# A Minibinder for Ester Cyclase from *Sporichthya*

The target is an ester cyclase from *Sporichthya*, possibly one domain of a longer protein.

Target sequence: MSENVAAVEAALECLNKGDLDGYMALYSADAQFVGYPADVPANVAGVKAFYAGLLAGIPDLDVEAIDIFAAGARVVVRFAITGHHEGELLGAARTGHAISFEGLSILYFQDGKVAHRVTRSDENALLVQIGIIPTPSSTSG

Starting minibinder, 83 residues: LPERRREFEVSKDMYLRLVKFLKNEDAASARNVARMMTRHASLDGEIATVALTKSELEVGIEVLAPHGELASGAEAMKEGLAQ

Predicted starting complex, target first:
Amino acid sequence: MSENVAAVEAALECLNKGDLDGYMALYSADAQFVGYPADVPANVAGVKAFYAGLLAGIPDLDVEAIDIFAAGARVVVRFAITGHHEGELLGAARTGHAISFEGLSILYFQDGKVAHRVTRSDENALLVQIGIIPTPSSTSG
Amino acid sequence: LPERRREFEVSKDMYLRLVKFLKNEDAASARNVARMMTRHASLDGEIATVALTKSELEVGIEVLAPHGELASGAEAMKEGLAQ
């Protein structure tokens, strides 16, 4: 198993325990991020604050690496996020609804840390689940 | 065929405490119970209804046994297992 894959798996265990400092230790201090909401600063501090908000809004947050592999200095993760909307999240008051969505990330390692992260996730599913946008209609005209 | 899931009820507070506790266990099987709880719970007001398989309930009950502060959670799991 790649040392980089093991590092990502260990960081996800920290996140699942609510140890955000342990999770963020995966990234270099000047890491660059792509794929987070536009109002999140695309740096370590901004992404850390974003995850702090997720943990507050979803106190039972679980992130599973459904598939994970290395290709050179890159690690690809297909992840699933589950839990319940039991705190304020993205401006929405708790709804109690189940949270369930997936995403993909490419993590670019440099000197044993992630220097770049590119993520694409089903954020529209999250926004529907917490009531910010309506469920897409297929039958109403 | 997926193994049958059996339901148990706990307070929302106990649900969150059980999930947090099990996520911090060294045993991967205990952490998997926490994961399955987050996937198979329905939270309505102050009650969580959780559906776990027989094997997941057995792991949860065993892991929780020495932890009296979580005893009502373990007892609820035993009620689910008995179904």

Structures and outcomes alike are computed, not measured, and experiments might rank these binders differently.

## The two helices against the target's acidic strand

The first variant combines N24Y and A41L. In the starting design, the incumbent, Asn24 on the binder's first helix rests against the target's Lys17. Ala41, on the binder's second strand, makes a backbone hydrogen bond to the target's His84. Outcome of N24Y with A41L: the complex with the target is predicted to be strongly destabilized, and the incumbent stands. The model settles on no reliable pose, so no new contacts can be read. Both new side chains are much larger than the old ones, and crowding is a possible cause, but the pair cannot be separated.

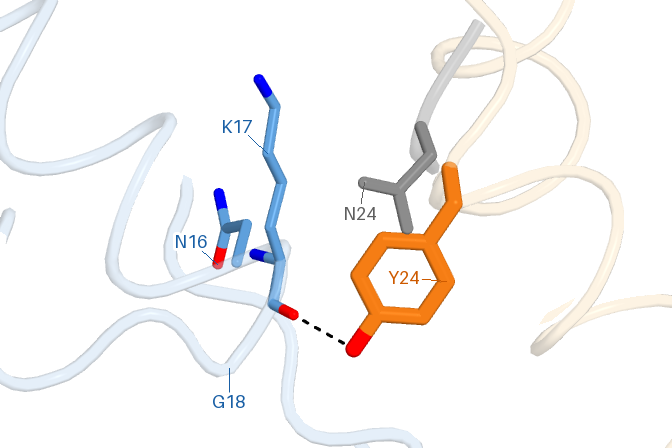
N24Y in close-up, with the old side chain gray, the new one orange, and the target's Asn16, Lys17 and Gly18 blue. Here and below, any dashes link polar atoms that lie close in one sampled model; the description keeps to bonds found in a majority of the models.

The next variant carries Y15F and R35Y. Tyr15 hydrogen-bonds to the target's Asp60 and packs against it. Arg35, on the binder's second helix, forms salt bridges with the target's Asp62 and Glu64, packs on both, and hydrogen-bonds to the backbone of Val63. Logged Y15F with R35Y. Predicted affinity for the target: much worsened, so neither swap is kept. Again the pose is unreliable. Phe15 lacks the hydroxyl and Tyr35 lacks the positive charge, so each swap removes polar chemistry that suits an acidic surface.

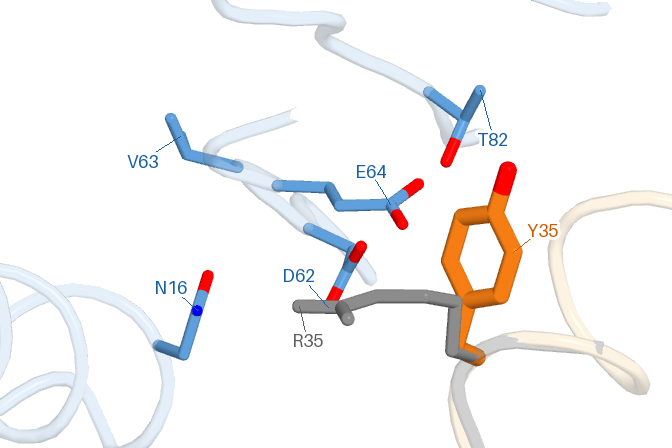
R35Y laid onto the earlier design's pose, with the target's Asn16, Asp62, Val63, Glu64 and Thr82.

K23R and R39N come together in the next variant. Lys23 holds a salt bridge with the target's Asp62; Arg39 holds one with Glu64 and packs on Thr82. Note: K23R with R39N is expected to weaken the complex with the target severely, and the incumbent is unchanged. Arg23 now hydrogen-bonds to the backbone of the target's Asn16, Asp60 and Leu61, while Asn39 hydrogen-bonds to Thr82 and packs there. The binder's Val19 also loses its packing on Asp60. Both original salt bridges are gone, which may outweigh the new hydrogen bonds.

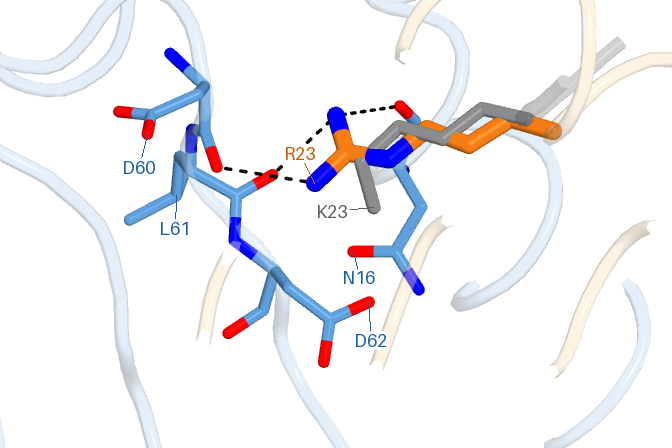
K23R in close-up, with the target's Asn16, Asp60, Leu61 and Asp62.

## The binder's second strand beside His84 and Glu86

Here the swaps are E9K and L43I. Glu9, on the binder's first strand, has no steady contact with the target, and Leu43 packs on the target's His84 and Glu86. The E9K and L43I substitutions together are predicted to enhance affinity for the target, and both are carried forward. Ile43 packs on the same two residues and Lys9 still touches nothing steadily, so the contacts do not explain the gain or show which swap matters.

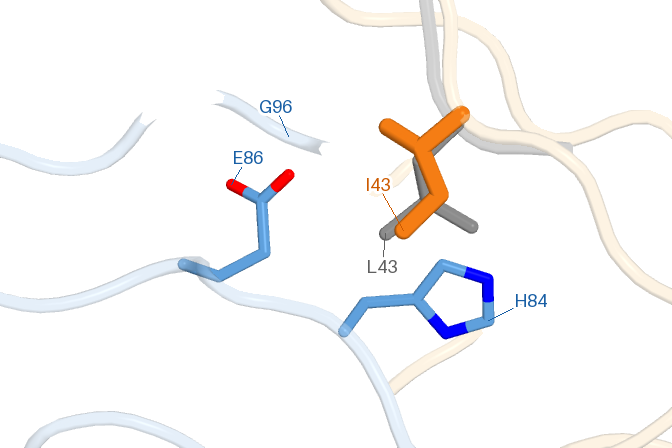
L43I in close-up, with the target's His84, Glu86 and Gly96.

The following variant has R39P and A41E. In the new incumbent, Arg39 forms salt bridges with the target's Asp62 and Glu64 and packs on Thr82, while Ala41 keeps its backbone hydrogen bond to His84. Per the model, R39P with A41E probably impairs recognition of the target, and by a wide margin; the incumbent remains. No dependable pose emerges. Proline cannot replace arginine's charge, and it fits poorly within a helix, so the loss at position 39 is plausible, though A41E may contribute.

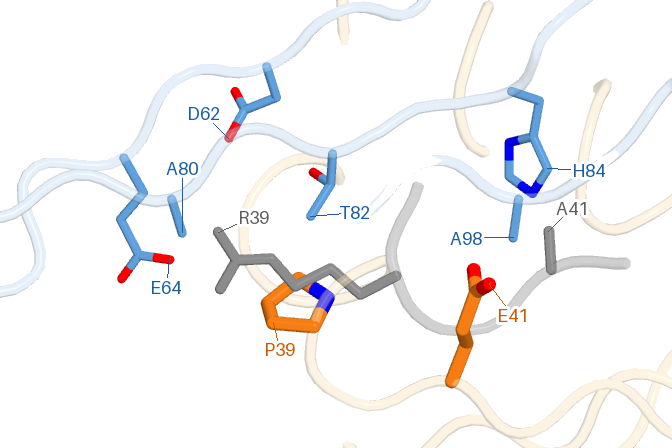
R39P and A41E in close-up, with the target's Asp62, Glu64, Ala80, Thr82, His84 and Ala98.

## The first helix, from Glu86 to Lys17

K12A is paired with L16M. Lys12 packs on the target's Glu86 and forms a salt bridge with it, but also lies near the like-charged Arg94. Leu16 packs on the target's Pro59 and Asp60. Outcome of K12A with L16M: the complex with the target is predicted to be about as stable as before, and the incumbent is retained. Ala12 makes no steady contact, whereas Met16 keeps Pro59 and Asp60 and adds Glu86. That added packing, and relief from Arg94, may offset the lost salt bridge.

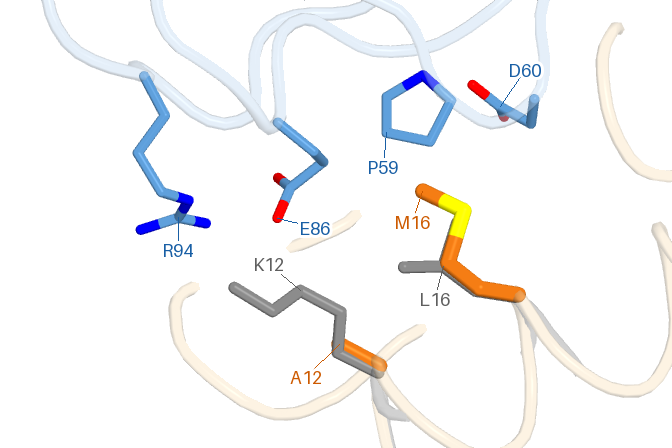
L16M and K12A in close-up, with the target's Pro59, Asp60, Glu86 and Arg94.

N24Q is tested alone. Asn24 has only its packing against the target's Lys17. Logged N24Q. Predicted affinity for the target: improved, and Gln24 joins the incumbent. It still packs on Lys17 and now hydrogen-bonds to that residue's backbone. The likely reason is reach: glutamine keeps the amide of asparagine on a longer side chain.

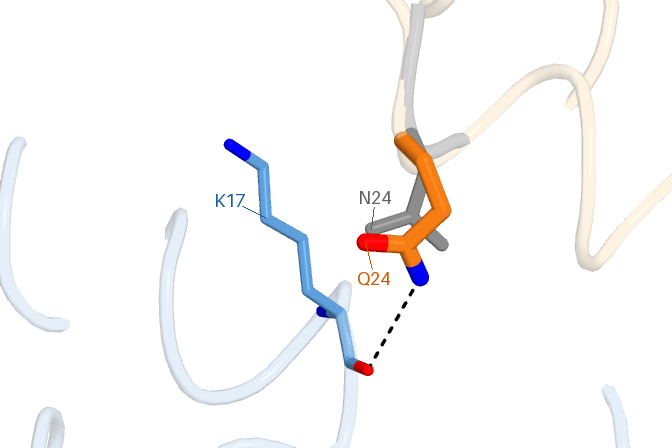
N24Q in close-up, with the target's Lys17.

## Charged contacts and their neighbours

The swaps in this variant are K23E and R39L. Lys23 hydrogen-bonds to the backbone of the target's Leu61 and forms a salt bridge with Asp62; Arg39 pairs with Glu64 and packs on Thr82. Note: K23E with R39L is expected to weaken the complex with the target greatly, and both are dropped. The model offers no trustworthy pose. Glu23 would place a negative charge near acidic Asp62, and Leu39 has no charge to offer Glu64; either could hurt.

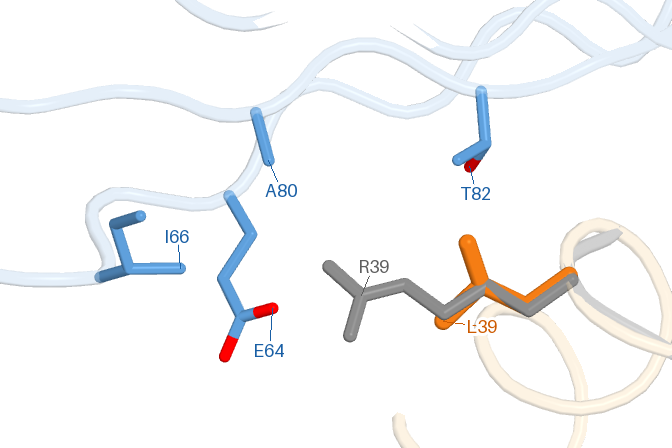
R39L laid onto the earlier design's pose, with the target's Glu64, Ile66, Ala80 and Thr82.

Q24W and I43Y add two large aromatic side chains. Gln24 hydrogen-bonds to the backbone of the target's Lys17 and packs on it, and Ile43 packs on His84 and Glu86. The Q24W and I43Y substitutions are predicted to reduce affinity for the target sharply, leaving the incumbent in place. Trp24 still packs on Lys17 but loses the hydrogen bond. Tyr43 keeps its two contacts and adds Gly96, while the binder's Val19 loses Asp60. The missing hydrogen bond may be part of the cost, but seems small beside so large a drop.

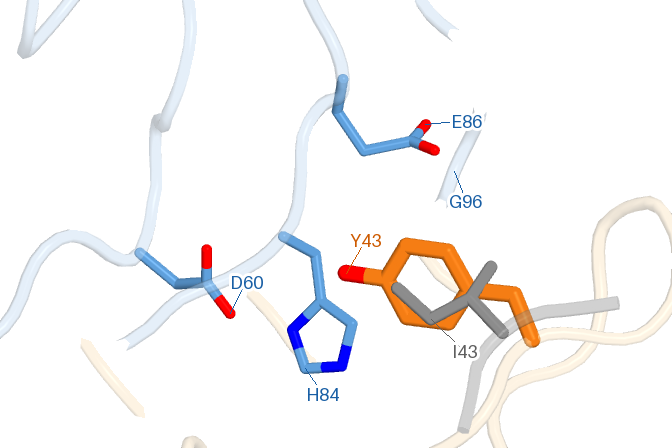
I43Y in close-up, with the target's Asp60, His84, Glu86 and Gly96.

A41L and I43L both alter the binder's second strand. Ala41 supplies the backbone hydrogen bond to the target's His84, and Ile43 packs on His84 and Glu86. Per the model, A41L with I43L probably impairs recognition of the target badly, and the incumbent holds. No pose is reliable enough to interpret. Leucine is bulkier than alanine and may not fit at position 41, but this pair alone cannot establish that.

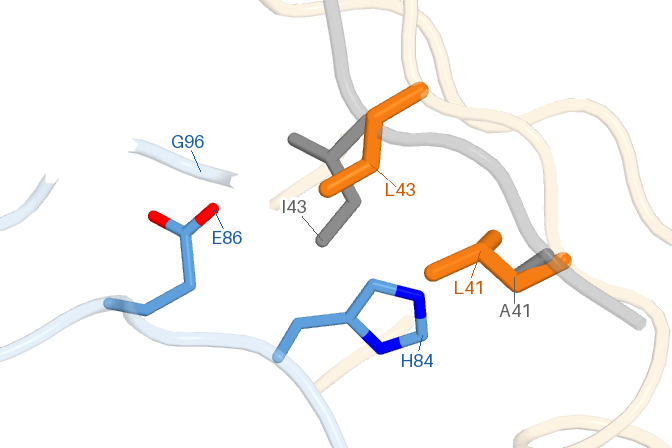
I43L and A41L in close-up, with the target's His84, Glu86 and Gly96.

The next pair is V19D and R39V. Val19 packs on the target's Asp60; Arg39 pairs with Glu64 and packs on Thr82. Outcome of V19D with R39V: the complex with the target is predicted to be heavily destabilized, and neither swap is adopted. The pose is again uncertain. Asp19 would bring a negative charge towards Asp60, while Val39 gives up the positive charge facing Glu64, so both changes run against the target's acidity.

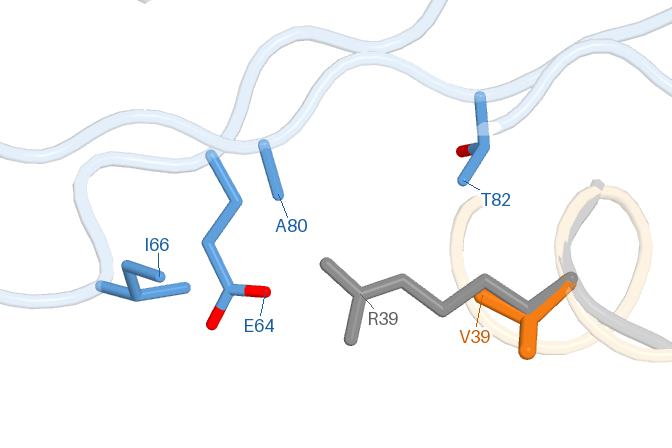
R39V laid onto the earlier design's pose, with the target's Glu64, Ile66, Ala80 and Thr82.

I43F is a single swap. Ile43 packs on the target's His84 and Glu86. Logged I43F. Predicted affinity for the target: maintained, so Ile43 stays. Phe43 packs on the same two residues, although the binder's Val19 loses its contact with Asp60. The preserved packing suggests that this spot accepts either an aliphatic or an aromatic hydrophobic side chain.

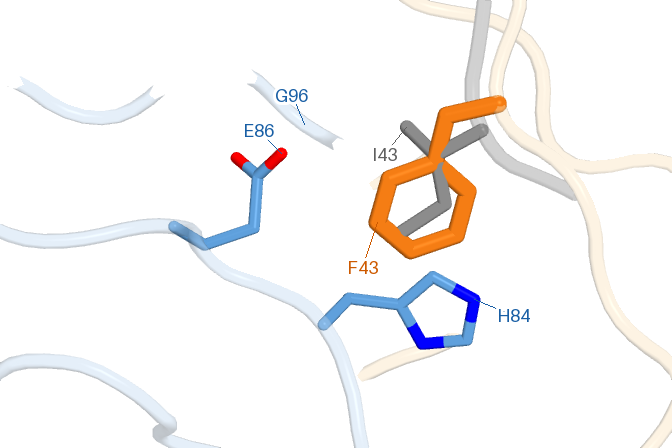
I43F in close-up, with the target's His84, Glu86 and Gly96.

## Around Asp60 and Thr82

L16F joins T38V in this variant. Leu16 packs on the target's Pro59 and Asp60. Thr38, on the binder's second helix, packs on Asp60 and hydrogen-bonds to Thr82. Note: L16F with T38V is expected to strengthen the complex with the target, and both enter the incumbent. Phe16 keeps its contacts and reaches Glu86; Val38 trades the hydrogen bond for packing on Thr82 and still packs on Asp60. The binder's Lys23 gains a hydrogen bond to the backbone of Asn16, while Val19 and Arg39 lose packing on Asp60 and Thr82 respectively. Broader hydrophobic packing may explain the gain, but the two swaps are not separated.

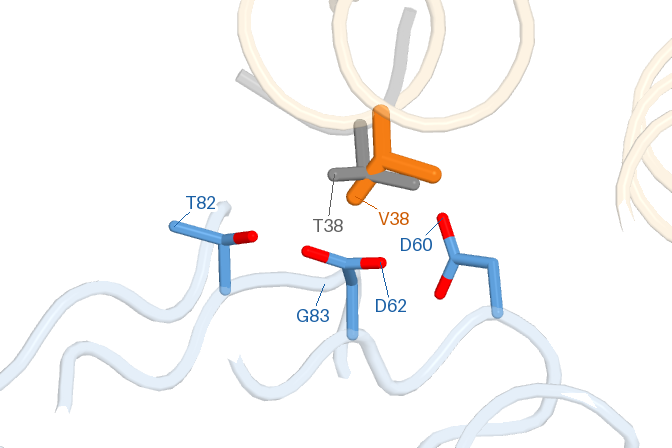
T38V in close-up, with the target's Asp60, Asp62, Thr82 and Gly83.

V19T and R39S follow. Val19 now only grazes the target's Asp60, and Arg39 retains its salt bridge with Glu64. The V19T and R39S substitutions are predicted to reduce affinity for the target, and the incumbent is kept. Thr19 touches Asp60 as lightly as before. Ser39 makes only slight contact with Thr82, and the binder's Arg35 loses its own salt bridge with Glu64. The weakened charge pairing at Glu64 is the likelier cause.

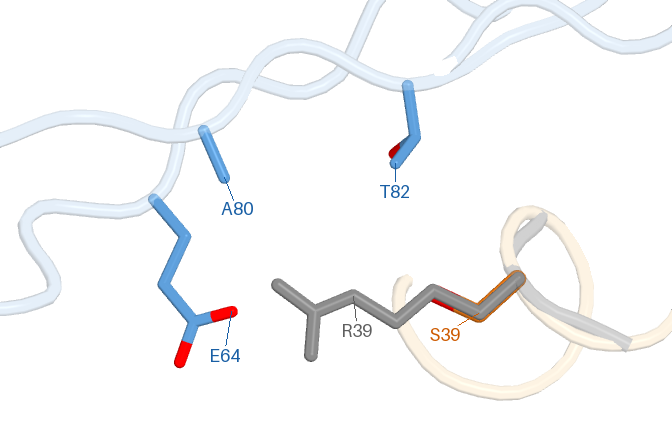
R39S in close-up, with the target's Glu64, Ala80 and Thr82.

## Arg35, the first helix and the edge at Glu86

R35F and A41S are made together. Arg35 has salt bridges with and packing on the target's Asp62 and Glu64, plus a hydrogen bond to the backbone of Val63; Ala41 has its backbone hydrogen bond to His84. Per the model, R35F with A41S probably impairs recognition of the target to a large degree, and the incumbent persists. Phe35 packs on Asn16 instead, and Ser41 has only a faint contact with His84. The binder's Arg39 gains a salt bridge with Asp62, but Lys23 loses its own there. An uncharged ring cannot replace arginine's pairing with two acids.

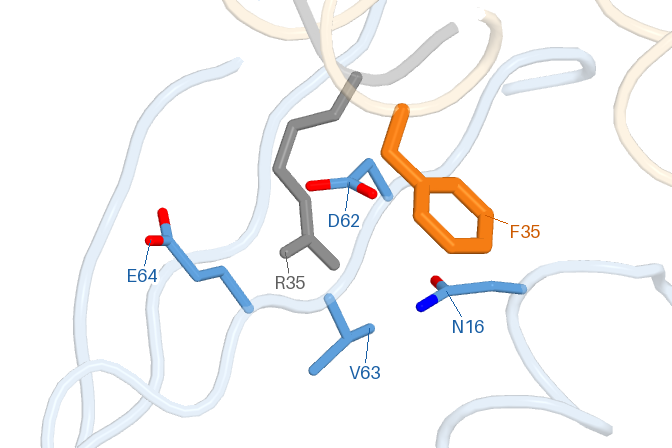
R35F in close-up, with the target's Asn16, Asp62, Val63 and Glu64.

A30V is combined with I43L. Ala30, on the binder's second helix, has no steady contact with the target; Ile43 packs on His84 and Glu86. Outcome of A30V with I43L: the complex with the target is predicted to be essentially unchanged, and neither swap is carried forward. Val30 remains without steady contact, and Leu43 packs on the same pair as Ile43, consistent with one hydrophobic side chain standing in for another.

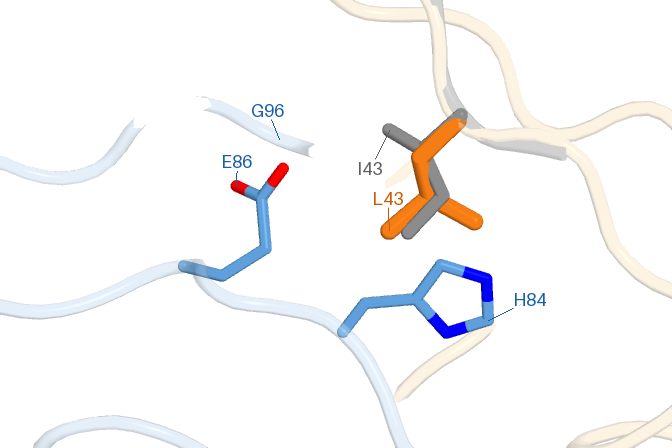
I43L in close-up, with the target's His84, Glu86 and Gly96.

Q24Y and R35L make up the next variant. Gln24 packs on the target's Lys17 and hydrogen-bonds to its backbone, while Arg35 has the same acidic partners as before. Logged Q24Y with R35L. Predicted affinity for the target: far lower, so both are set aside. No pose can be trusted. Leu35 has no charge for Asp62 and Glu64, a probable contributor, though Q24Y is not excluded.

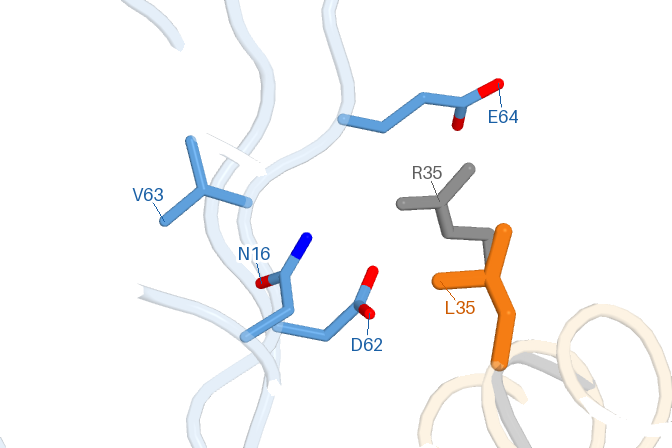
R35L laid onto the earlier design's pose, with the target's Asn16, Asp62, Val63 and Glu64.

Y15Q and F16T change neighbours on the first helix. Tyr15 hydrogen-bonds to and packs on the target's Asp60; Phe16 packs on Pro59, Asp60 and Glu86. Note: Y15Q with F16T is expected to weaken the complex with the target profoundly, and the incumbent is untouched. The pose is not reliable. Both aromatic rings are lost at once, so reduced packing is a reasonable explanation.

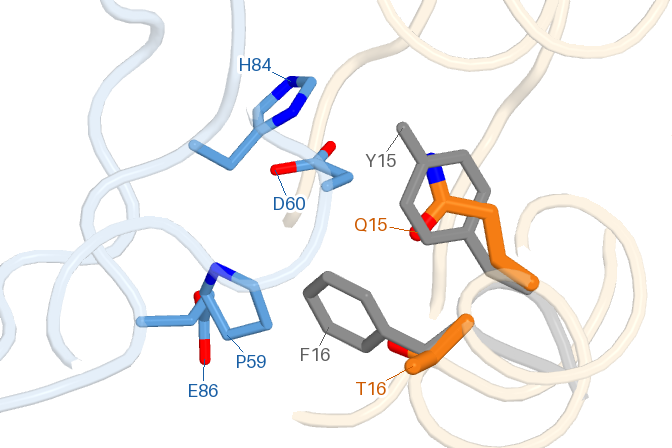
F16T and Y15Q laid onto the earlier design's pose, with the target's Pro59, Asp60, His84 and Glu86.

K12E accompanies R39I. Lys12 pairs with the target's Glu86 despite lying near Arg94, and Arg39 pairs with Glu64. The K12E and R39I substitutions are predicted to reduce affinity for the target drastically, and neither is kept. Glu12 forms a salt bridge with Arg94 but now sits near like-charged Glu86; Ile39 packs on Thr82 without pairing with Glu64. Lost attraction to the two glutamates is the probable reason.

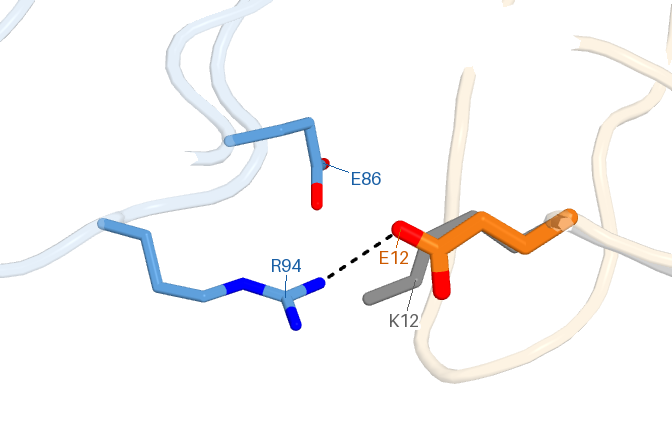
K12E in close-up, with the target's Glu86 and Arg94.

## The complete interface

The best design overall is the variant that introduced L16F and T38V. It carries E9K, L43I, N24Q, L16F and T38V, and is predicted to bind far better than the starting design.

Final design: LPERRREFKVSKDMYFRLVKFLKQEDAASARNVARMMVRHASIDGEIATVALTKSELEVGIEVLAPHGELASGAEAMKEGLAQ

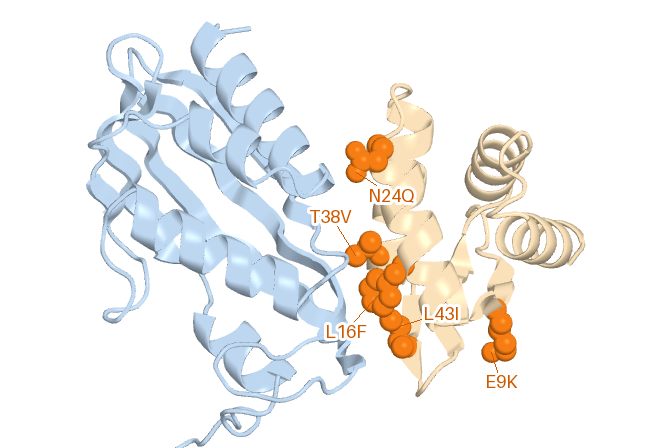
The whole final complex, with the target pale blue, the binder pale orange, and the side chains that differ from the start shown as orange spheres.

## What this target wants from a binder

The predictions favor positive charge facing the target's acidic strand. Arg35 serves Asp62 and Glu64, and every variant replacing it with an uncharged side chain fares far worse. Arg39 serves Glu64, and none of its replacements is tolerated. Lys23 serves Asp62; even arginine there coincides with a large loss. All these swaps came in pairs, so the individual costs remain uncertain. Arg31, which pairs with Glu13, is never varied.

Aromatic side chains appear to suit positions 15 and 16, beside Pro59 and Asp60, with Tyr15 adding a hydrogen bond. Valine at 38 works alongside Phe16. Position 24 has the clearest lesson: glutamine improves on asparagine when tested alone, while variants with tyrosine or tryptophan there do much worse, always with a second swap.

Position 43 needs a hydrophobic side chain against His84 and Glu86. Isoleucine and phenylalanine perform alike, and leucine does too when paired with A30V. Position 41 is best left as alanine, since leucine, glutamate and serine all appear only in much weaker variants. Lys12 seems dispensable, as alanine is tolerated alongside L16M, but glutamate there is a risk.

Above all, the predictions advise against adding negative charge near Asp60, Asp62 or Glu86, and against giving up the arginines that face Asp62 and Glu64.